The target is a DUF2867 domain-containing protein from Dysgonomonas.

Target sequence: MKIIQTPIPDDSLIRNYFPADYSDSFQCTFESDKDITPDDLLVAFWTKSPEWIGALFKIRNNLVKLVGLKGDKTDSQEIEDCIRNNIDTDLFKVVLKSENETIIRLSDKHLDAYLSAYIKNSGKEKTVSLITTVQMHNLLGHIYFYSICPFHKIVVKGMIKHTINQIR

Starting minibinder: DIRSILETMLRSLEFMLRFLRSGRSGASSSERRAMIDIIEDMMSRVRRMLDEVDRNGRIDNEDEFYQLAAEMMSLIFFAMSL

Here is the predicted structure of the unmutated complex.
Amino acid sequence: MKIIQTPIPDDSLIRNYFPADYSDSFQCTFESDKDITPDDLLVAFWTKSPEWIGALFKIRNNLVKLVGLKGDKTDSQEIEDCIRNNIDTDLFKVVLKSENETIIRLSDKHLDAYLSAYIKNSGKEKTVSLITTVQMHNLLGHIYFYSICPFHKIVVKGMIKHTINQIR
Amino acid sequence: DIRSILETMLRSLEFMLRFLRSGRSGASSSERRAMIDIIEDMMSRVRRMLDEVDRNGRIDNEDEFYQLAAEMMSLIFFAMSL
């Protein structure tokens, strides 16, 4: 299974959120008889992720434990409800859906990030793109994102590989 | 490729550690201590993996490499929230 960096598809609705300071698109093509929607991709991406992705939440969970707050379970159902039913969460919110694409937004005071699960079906051939854009609001936003960027590329490729292996 | 990424992790962790120890981060005393402990553990793991790459030309555990990349992102996201 080969994951390549490509230009953002010309018909991606993530272009509604341009201009962006940073963007990338990672693409994988595979065969499947299953009917796979953009929502299916995002739900699998967040809820059927590899064991190592739990590290994204590890620091926050450790800090909650230290201050004596009761830990909340990571709630796969809450994430699935957000994606499928447009119910906002603290983590992200769905901003746009089409037949081929579901786009979520993650926001803080330093940057806005958009993530698109984009899929084209051509018979059994499925072409998936995971598209990221970032708008940076200030100097710290630039510093933070370019610190994240090499790790973002590694994590995204690993997650695409795992997600496709789960759903194909 | 992997060696370069591990070196970047180590340099980023060293910078974050110096920043936290300077007291300028805006984090509470308990948050700062917890982050320092996490960073020092990650630096130890990165150094071990650099040693593996130097001896063997590769790392033994790819899942640990992905985990460190995710931990780097989580650290930086938490720092952004301060």
């Amino acid at each position: 299974m080969k994951i390549i960096q490509t230009p953002i598809p010309d018909d991606s609705l993530i272009r509604n959120y341009f201009p962006a300071d940073y963007s990338d698109s990672f693409q994988c093509t595979f065969e499947s008889d299953k009917d796979i929607t953009p929502d299916d991709l995002l739900v699998a991406f967040w809820t059927k992720s590899p064991e190592w992705i739990g590290a994204l939440f590890k620091i926050r969970n450790n800090l909650v434990k230290l201050v004596g707050l009761k830990g909340d379970k990571t709630d796969s159902q809450e994430i699935e409800d957000c994606i499928r039913n447009n119910i906002d969460t603290d983590l992200f919110k769905v901003v746009l859906k089409s037949e081929n694409e579901t786009i979520i937004r993650l926001s803080d005071k330093h940057l806005d990030a958009y993530l698109s699960a984009y899929i084209k079906n051509s018979g059994k051939e499925k072409t998936v793109s995971l598209i990221t854009t970032v708008q940076m609001h200030n100097l710290l936003g630039h510093i933070y994102f370019y610190s994240i960027c090499p790790f973002h590329k590694i994590v995204v490729k690993g997650m695409i590989k795992h997600t496709i292996n789960q759903i194909r | 490729d992997i060696r370069s990424i591990l070196e970047t992790m180590l340099r980023s962790l060293e910078f974050m550690l110096r920043f936290l120890r300077s007291g300028r981060s805006g984090a509470s005393s308990s948050e700062r201590r917890a982050m320092i402990d996490i960073i020092e553990d990650m630096m130890s793991r990165v150094r071990r993996m650099l040693d593996e790459v130097d001896r063997n030309g590769r790392i033994d555990n790819e899942d640990e490499f992905y985990q460190l990349a995710a931990e780097m992102m989580s650290l930086i996201f938490f720092a952004m929230s301060l």

Every structure and binding effect described here comes from computation, and none has been checked by experiment.

## Design 1: positions 70, 71 and 77

We begin with A70V, E71D and F77D, and predicted affinity is far lower than for the starting binder, our reference. No reliable pose emerges. In the reference, all three sit on helix 3: Ala70 touches target Leu56, Glu71 pairs with target Lys58, and Phe77 rests on target Ile148. Putting a charge against that isoleucine may be costly, though the substitutions cannot be separated.

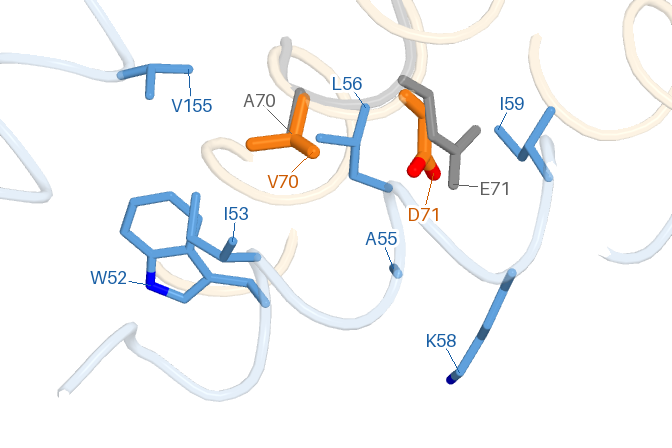
A70V and E71D near target Ala55, Leu56 and Lys58, with old side chains gray, new ones orange and target residues blue. The close-ups each come from a single predicted structure, whose polar contacts are dashed; the description keeps to bonds found in a majority of the models.

## Design 2: positions 66, 76 and 80

Y66E, I76V and M80L are predicted to destabilize the complex severely, leaving its geometry uncertain. The reference's Tyr66 lies against target Trp52 and Ile154, while Ile76 and Met80 share target Tyr144. Both ends of helix 3 change at once, so we cannot locate the damage.

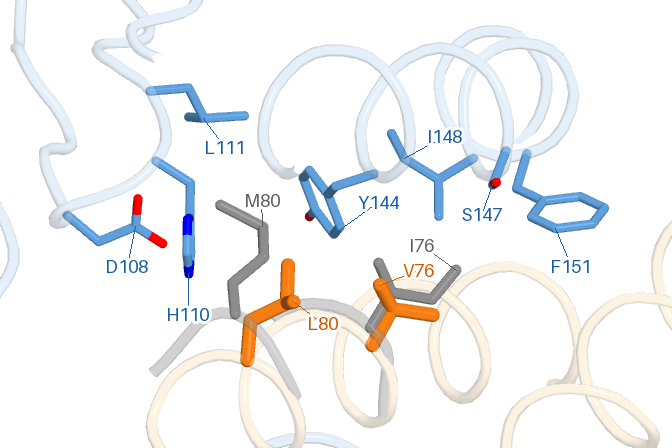
M80L and I76V beside target His110, Leu111, Tyr144 and Ile148.

## Design 3: positions 69, 79 and 80

Next come A69I, A79D and M80Q, which are expected to reduce affinity sharply. The binder cannot be placed with confidence. Ala69 normally fits against target Phe151 and Ile154, where isoleucine may be too bulky. The other substitutions bring polar groups toward the ring of target Tyr144.

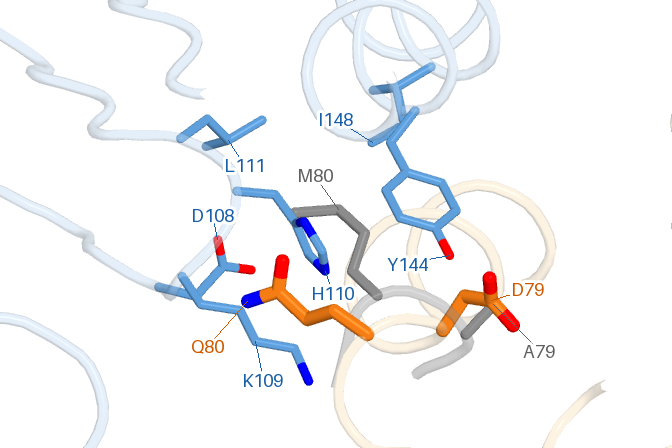
M80Q and A79D, overlaid on the reference pose, near target His110, Leu111 and Tyr144.

## Design 4: positions 38, 71 and 72

With I38S, E71L and M72Q, predicted affinity is again much lower, and no dependable pose results. Ile38, on helix 2, covers target Ile59 in the reference, and Met72 covers target Phe151. Making both polar probably weakens the packing, while Leu71 cannot pair with target Lys58.

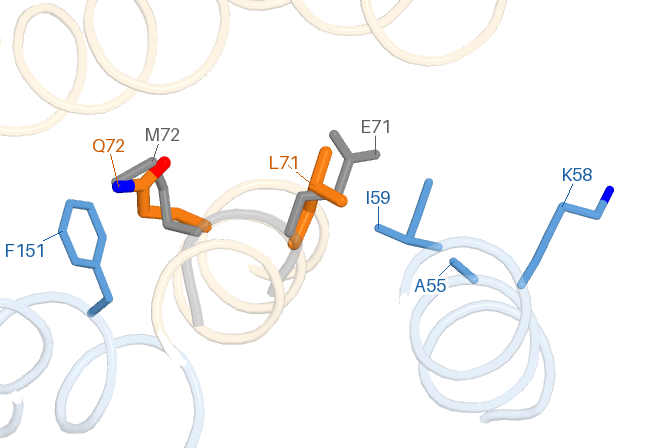
E71L and M72Q near target Lys58, Ile59 and Phe151.

## Design 5: positions 63, 70 and 71

D63W, A70W and E71I are predicted to be damaging. The binder shifts: Trp63 meets target His162 instead of Trp52, Trp70 reaches target Val155 and Met159, and Ile71 trades the salt bridge for contact with target Ile59. Binder Ser74 loses its hold on target Leu56. The added bulk seems to displace the helix.

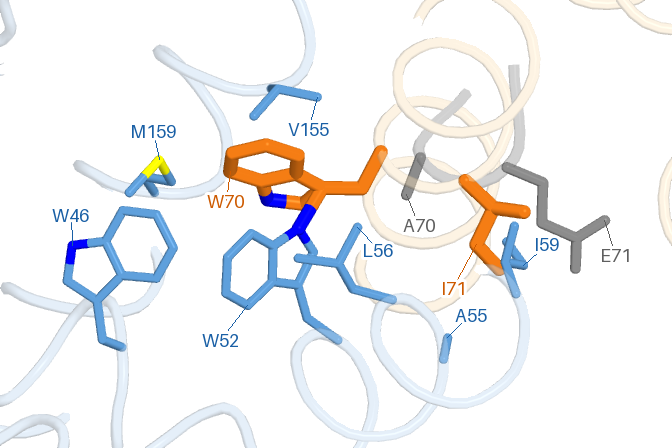
A70W and E71I among target Ala55, Leu56, Ile59, Val155 and Met159.

## Design 6: positions 12, 63 and 76

S12Q, D63E and I76V are expected to enhance affinity greatly. On helix 1, Ser12 has no steady partner, but the longer Gln12 hydrogen-bonds to the backbone of target Ser147 and lies against Phe151. Glu63 stays on target Trp52, and Val76 keeps target Tyr144 and Ile148. Binder Glu62 also gains a salt bridge to target Lys161.

Glutamine's reach is a plausible explanation, although it is not tested alone. Evidently Val76, also present in design 2, can be accommodated. This becomes the reference.

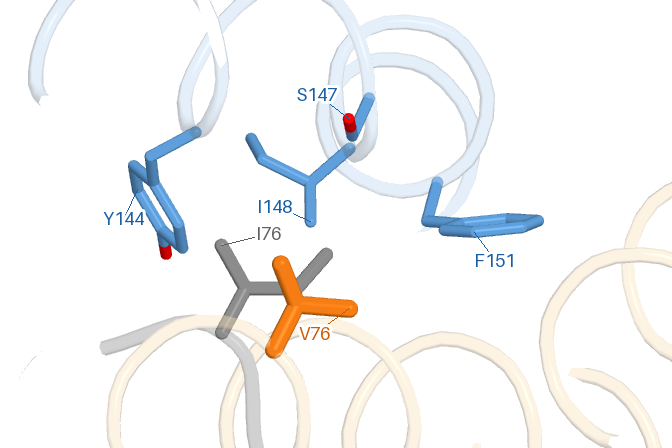
I76V beside target Tyr144, Ser147, Ile148 and Phe151.

## Design 7: positions 65, 77 and 80

F65N, F77W and M80P are predicted to destabilize the complex strongly. Asn65 only grazes target Ile154, which Phe65 covered. Trp77 leaves target Tyr144 and scarcely reaches Asp108. Pro80 gives up methionine's packing on target Ile143 and Tyr144, and proline may also distort the helix end. We keep design 6.

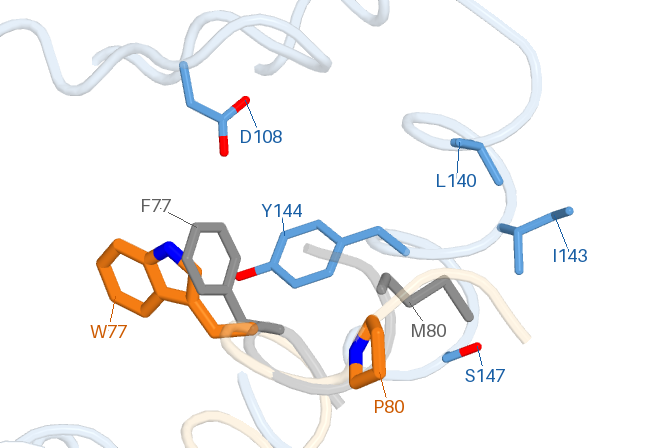
F77W and M80P near target Asp108, Ile143 and Tyr144.

## Design 8: positions 65, 77 and 78

F65Y, F77Y and F78V are predicted to be advantageous. Tyr65 preserves the packing on target Ile154. Tyr77 still lies against target Asp108 and Tyr144, and now hydrogen-bonds to the aspartate. The smaller Val78 releases target Ile59 but retains Leu63. Tyrosine likely suits position 77 because it offers both a ring and a hydroxyl donor. All three substitutions enter the reference.

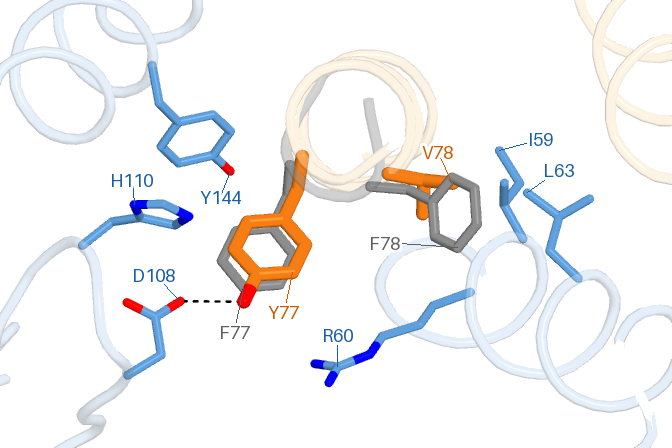
F77Y and F78V near target Ile59, Leu63, Asp108 and Tyr144.

## Design 9: positions 36, 66 and 81

I36M, Y66E and S81H leave predicted affinity essentially unchanged. Position 36 stays clear of the target. Glu66 loses tyrosine's contact with target Trp52, but forms a salt bridge with Lys161 and a hydrogen bond with His162. His81 adds a hydrogen bond to target His110, while binder Ser74 leaves target Ile59. Gains and losses may cancel, and the reference stands.

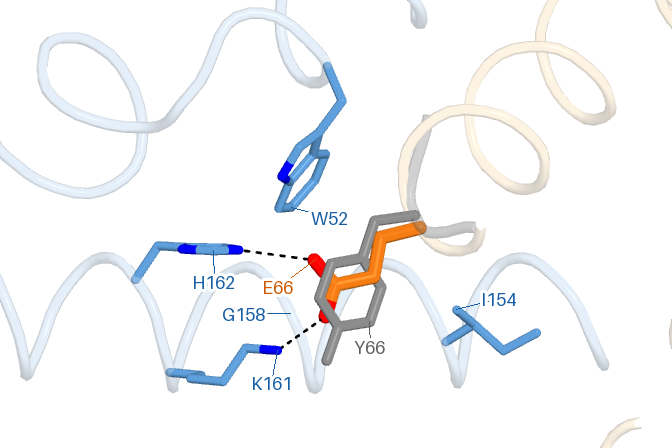
Y66E among target Trp52, Ile154, Lys161 and His162.

## Design 10: positions 66 and 74

Pairing Y66E with S74I is predicted to stabilize the complex. Glu66 again engages target Lys161 and His162, despite nearing the like-charged Glu51. Ile74 gives up serine's hydrogen bond to the target Leu56 backbone, but spreads across target Trp52, Ala55, Leu56 and Ile59. Since design 9 carries Glu66 without a net gain, this hydrophobic coverage is the likelier contributor. We carry both forward as the new reference.

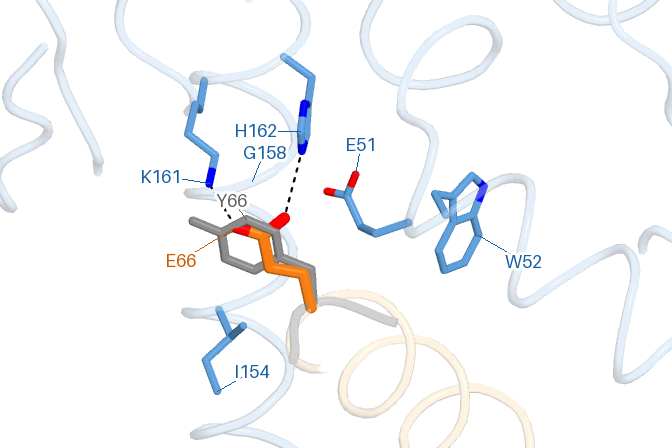
Y66E near target Glu51, Trp52, Lys161 and His162.

## Design 11: positions 5, 74 and 82

I5A, I74M and L82M are predicted to be tolerated, with little net change. Met74 covers the same target patch as isoleucine, suggesting that either hydrophobic shape fits. Ala5 largely withdraws from target Phe151 and Ile154, though binder Thr8 picks up Phe151. At the binder's tail, Met82 lets go of target Leu66. None is retained.

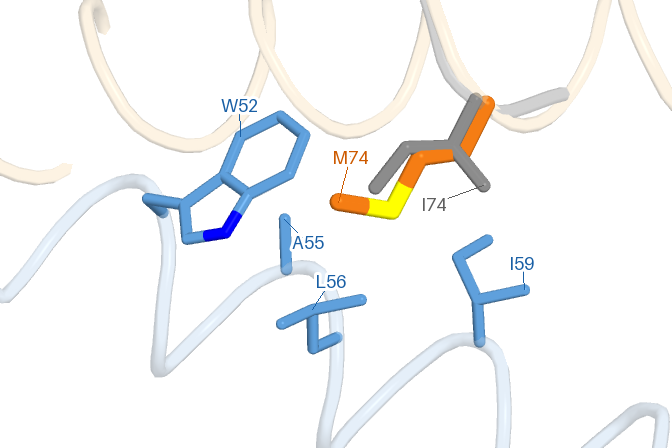
I74M against target Trp52, Ala55, Leu56 and Ile59.

## Design 12: positions 38, 70 and 73

For I38N, A70W and M73N, predicted affinity is far lower, and the pose is unresolved. The reference's Met73 nestles among target Ile148, Phe151, His152 and Val155, a mostly hydrophobic site that short, polar asparagine probably fills poorly. Asn38 also replaces a hydrophobic partner of target Leu63, and Trp70 may crowd target Trp52.

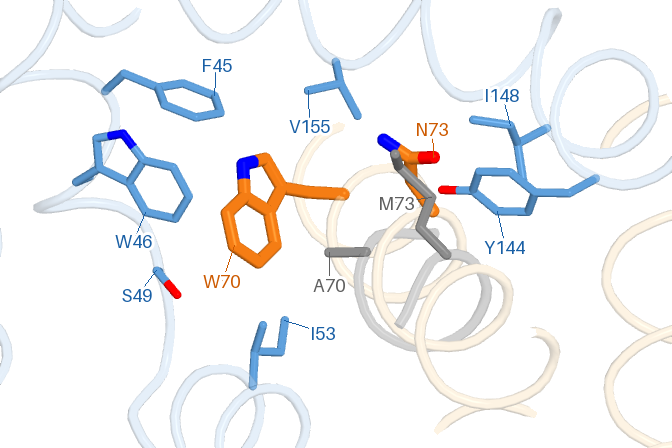
A70W and M73N near target Trp46, Tyr144, Ile148 and Val155.

## Design 13: positions 35 and 65

M35D and Y65Q are expected to reduce affinity substantially, with no trustworthy pose to inspect. In the reference, Met35 on helix 2 meets target Leu63 and Leu66, and Tyr65 covers target Ile154. Placing a charge beside leucines and removing an aromatic ring could each be responsible.

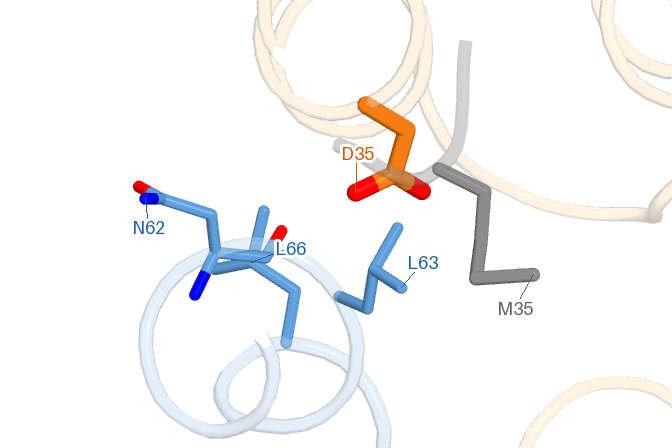
M35D beside target Asn62, Leu63 and Leu66.

## Design 14: positions 34, 35 and 82

Together, A34Q, M35L and L82T are predicted to be roughly neutral. Gln34 reaches target Leu63, which alanine only brushed, while Leu35 and Thr82 lose their predecessors' contacts, including target Leu66. Met35's packing thus looks dispensable here, so design 13 may suffer instead from the charge or from Gln65. The reference is unchanged.

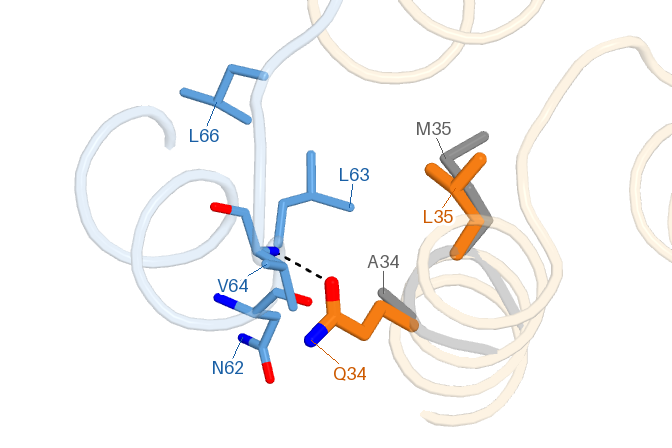
A34Q and M35L near target Asn62, Leu63 and Leu66.

## Design 15: positions 69, 73 and 78

A69Y, M73L and V78I are predicted to be highly damaging, and yield no credible pose. Tyrosine may overfill alanine's space against target Phe151 and Ile154. Branched leucine may fit less well than flexible Met73 beside target Ile148 and Val155. Ile78 only modestly enlarges a residue touching target Leu66, but none can be singled out.

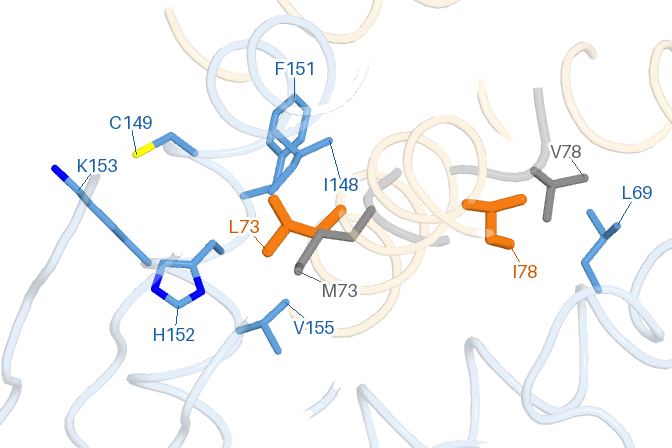
M73L and V78I, overlaid on the reference pose, with target Ile148, Phe151, His152 and Val155.

## Design 16: positions 70 and 77

With A70G and Y77F, predicted affinity is lower. Gly70 loses alanine's contact with target Trp52 and may loosen the helix. Phe77 keeps its packing but cannot hydrogen-bond to target Asp108, which fits a useful role for the hydroxyl without isolating it. Binder Asp41 also loses its salt bridge to target Lys58.

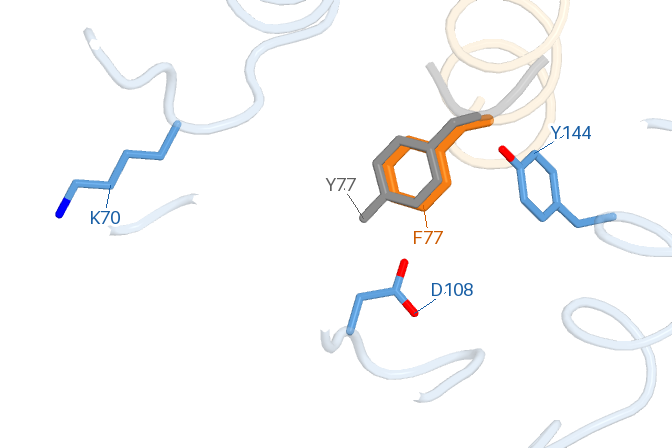
Y77F beside target Asp108 and Tyr144.

## What this target wants

Design 10 is the best overall, with a confidently modeled interface and much higher predicted affinity than the start. It carries S12Q, D63E, F65Y, Y66E, S74I, I76V, F77Y and F78V.

Final sequence: DIRSILETMLRQLEFMLRFLRSGRSGASSSERRAMIDIIEDMMSRVRRMLDEVDRNGRIDNEEEYEQLAAEMMILVYVAMSL

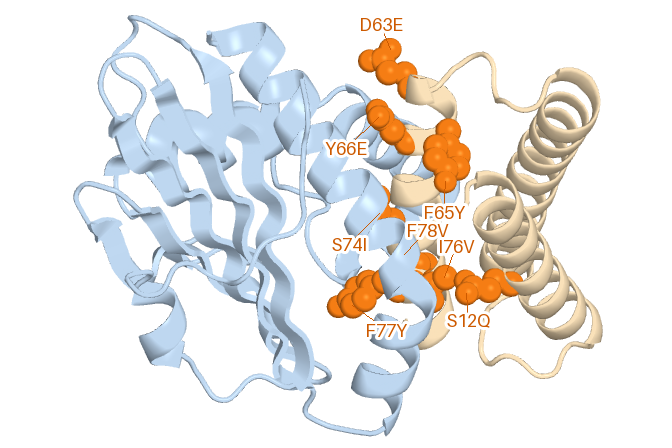
The whole final complex, with the target pale blue, the binder pale orange and side chains that differ from the start as orange spheres.

The predictions favor a hydrophobic face on binder helix 3: Met72 on target Phe151, Met73 beside target Ile148 and Val155, isoleucine or methionine at 74 over target Leu56 and Ile59, and Val76 and Met80 on target Tyr144. They favor an aromatic ring at 65 and small alanines at 69 and 70, with Ile38 supporting from helix 2.

Around this face, they favor polar side chains that reach a partner: Gln12 to the target Ser147 backbone, Tyr77 to target Asp108, and Glu62 and Glu66 to target Lys161. Binder positions 5, 36 and 82 appear more forgiving.

The predictions argue against bulk at 69 or 70, glycine at 70, aspartate at 35 or 77, polar replacements at 38, 65, 72 or 73, and giving up Met80. Because every design combines substitutions, each of these preferences remains an inference.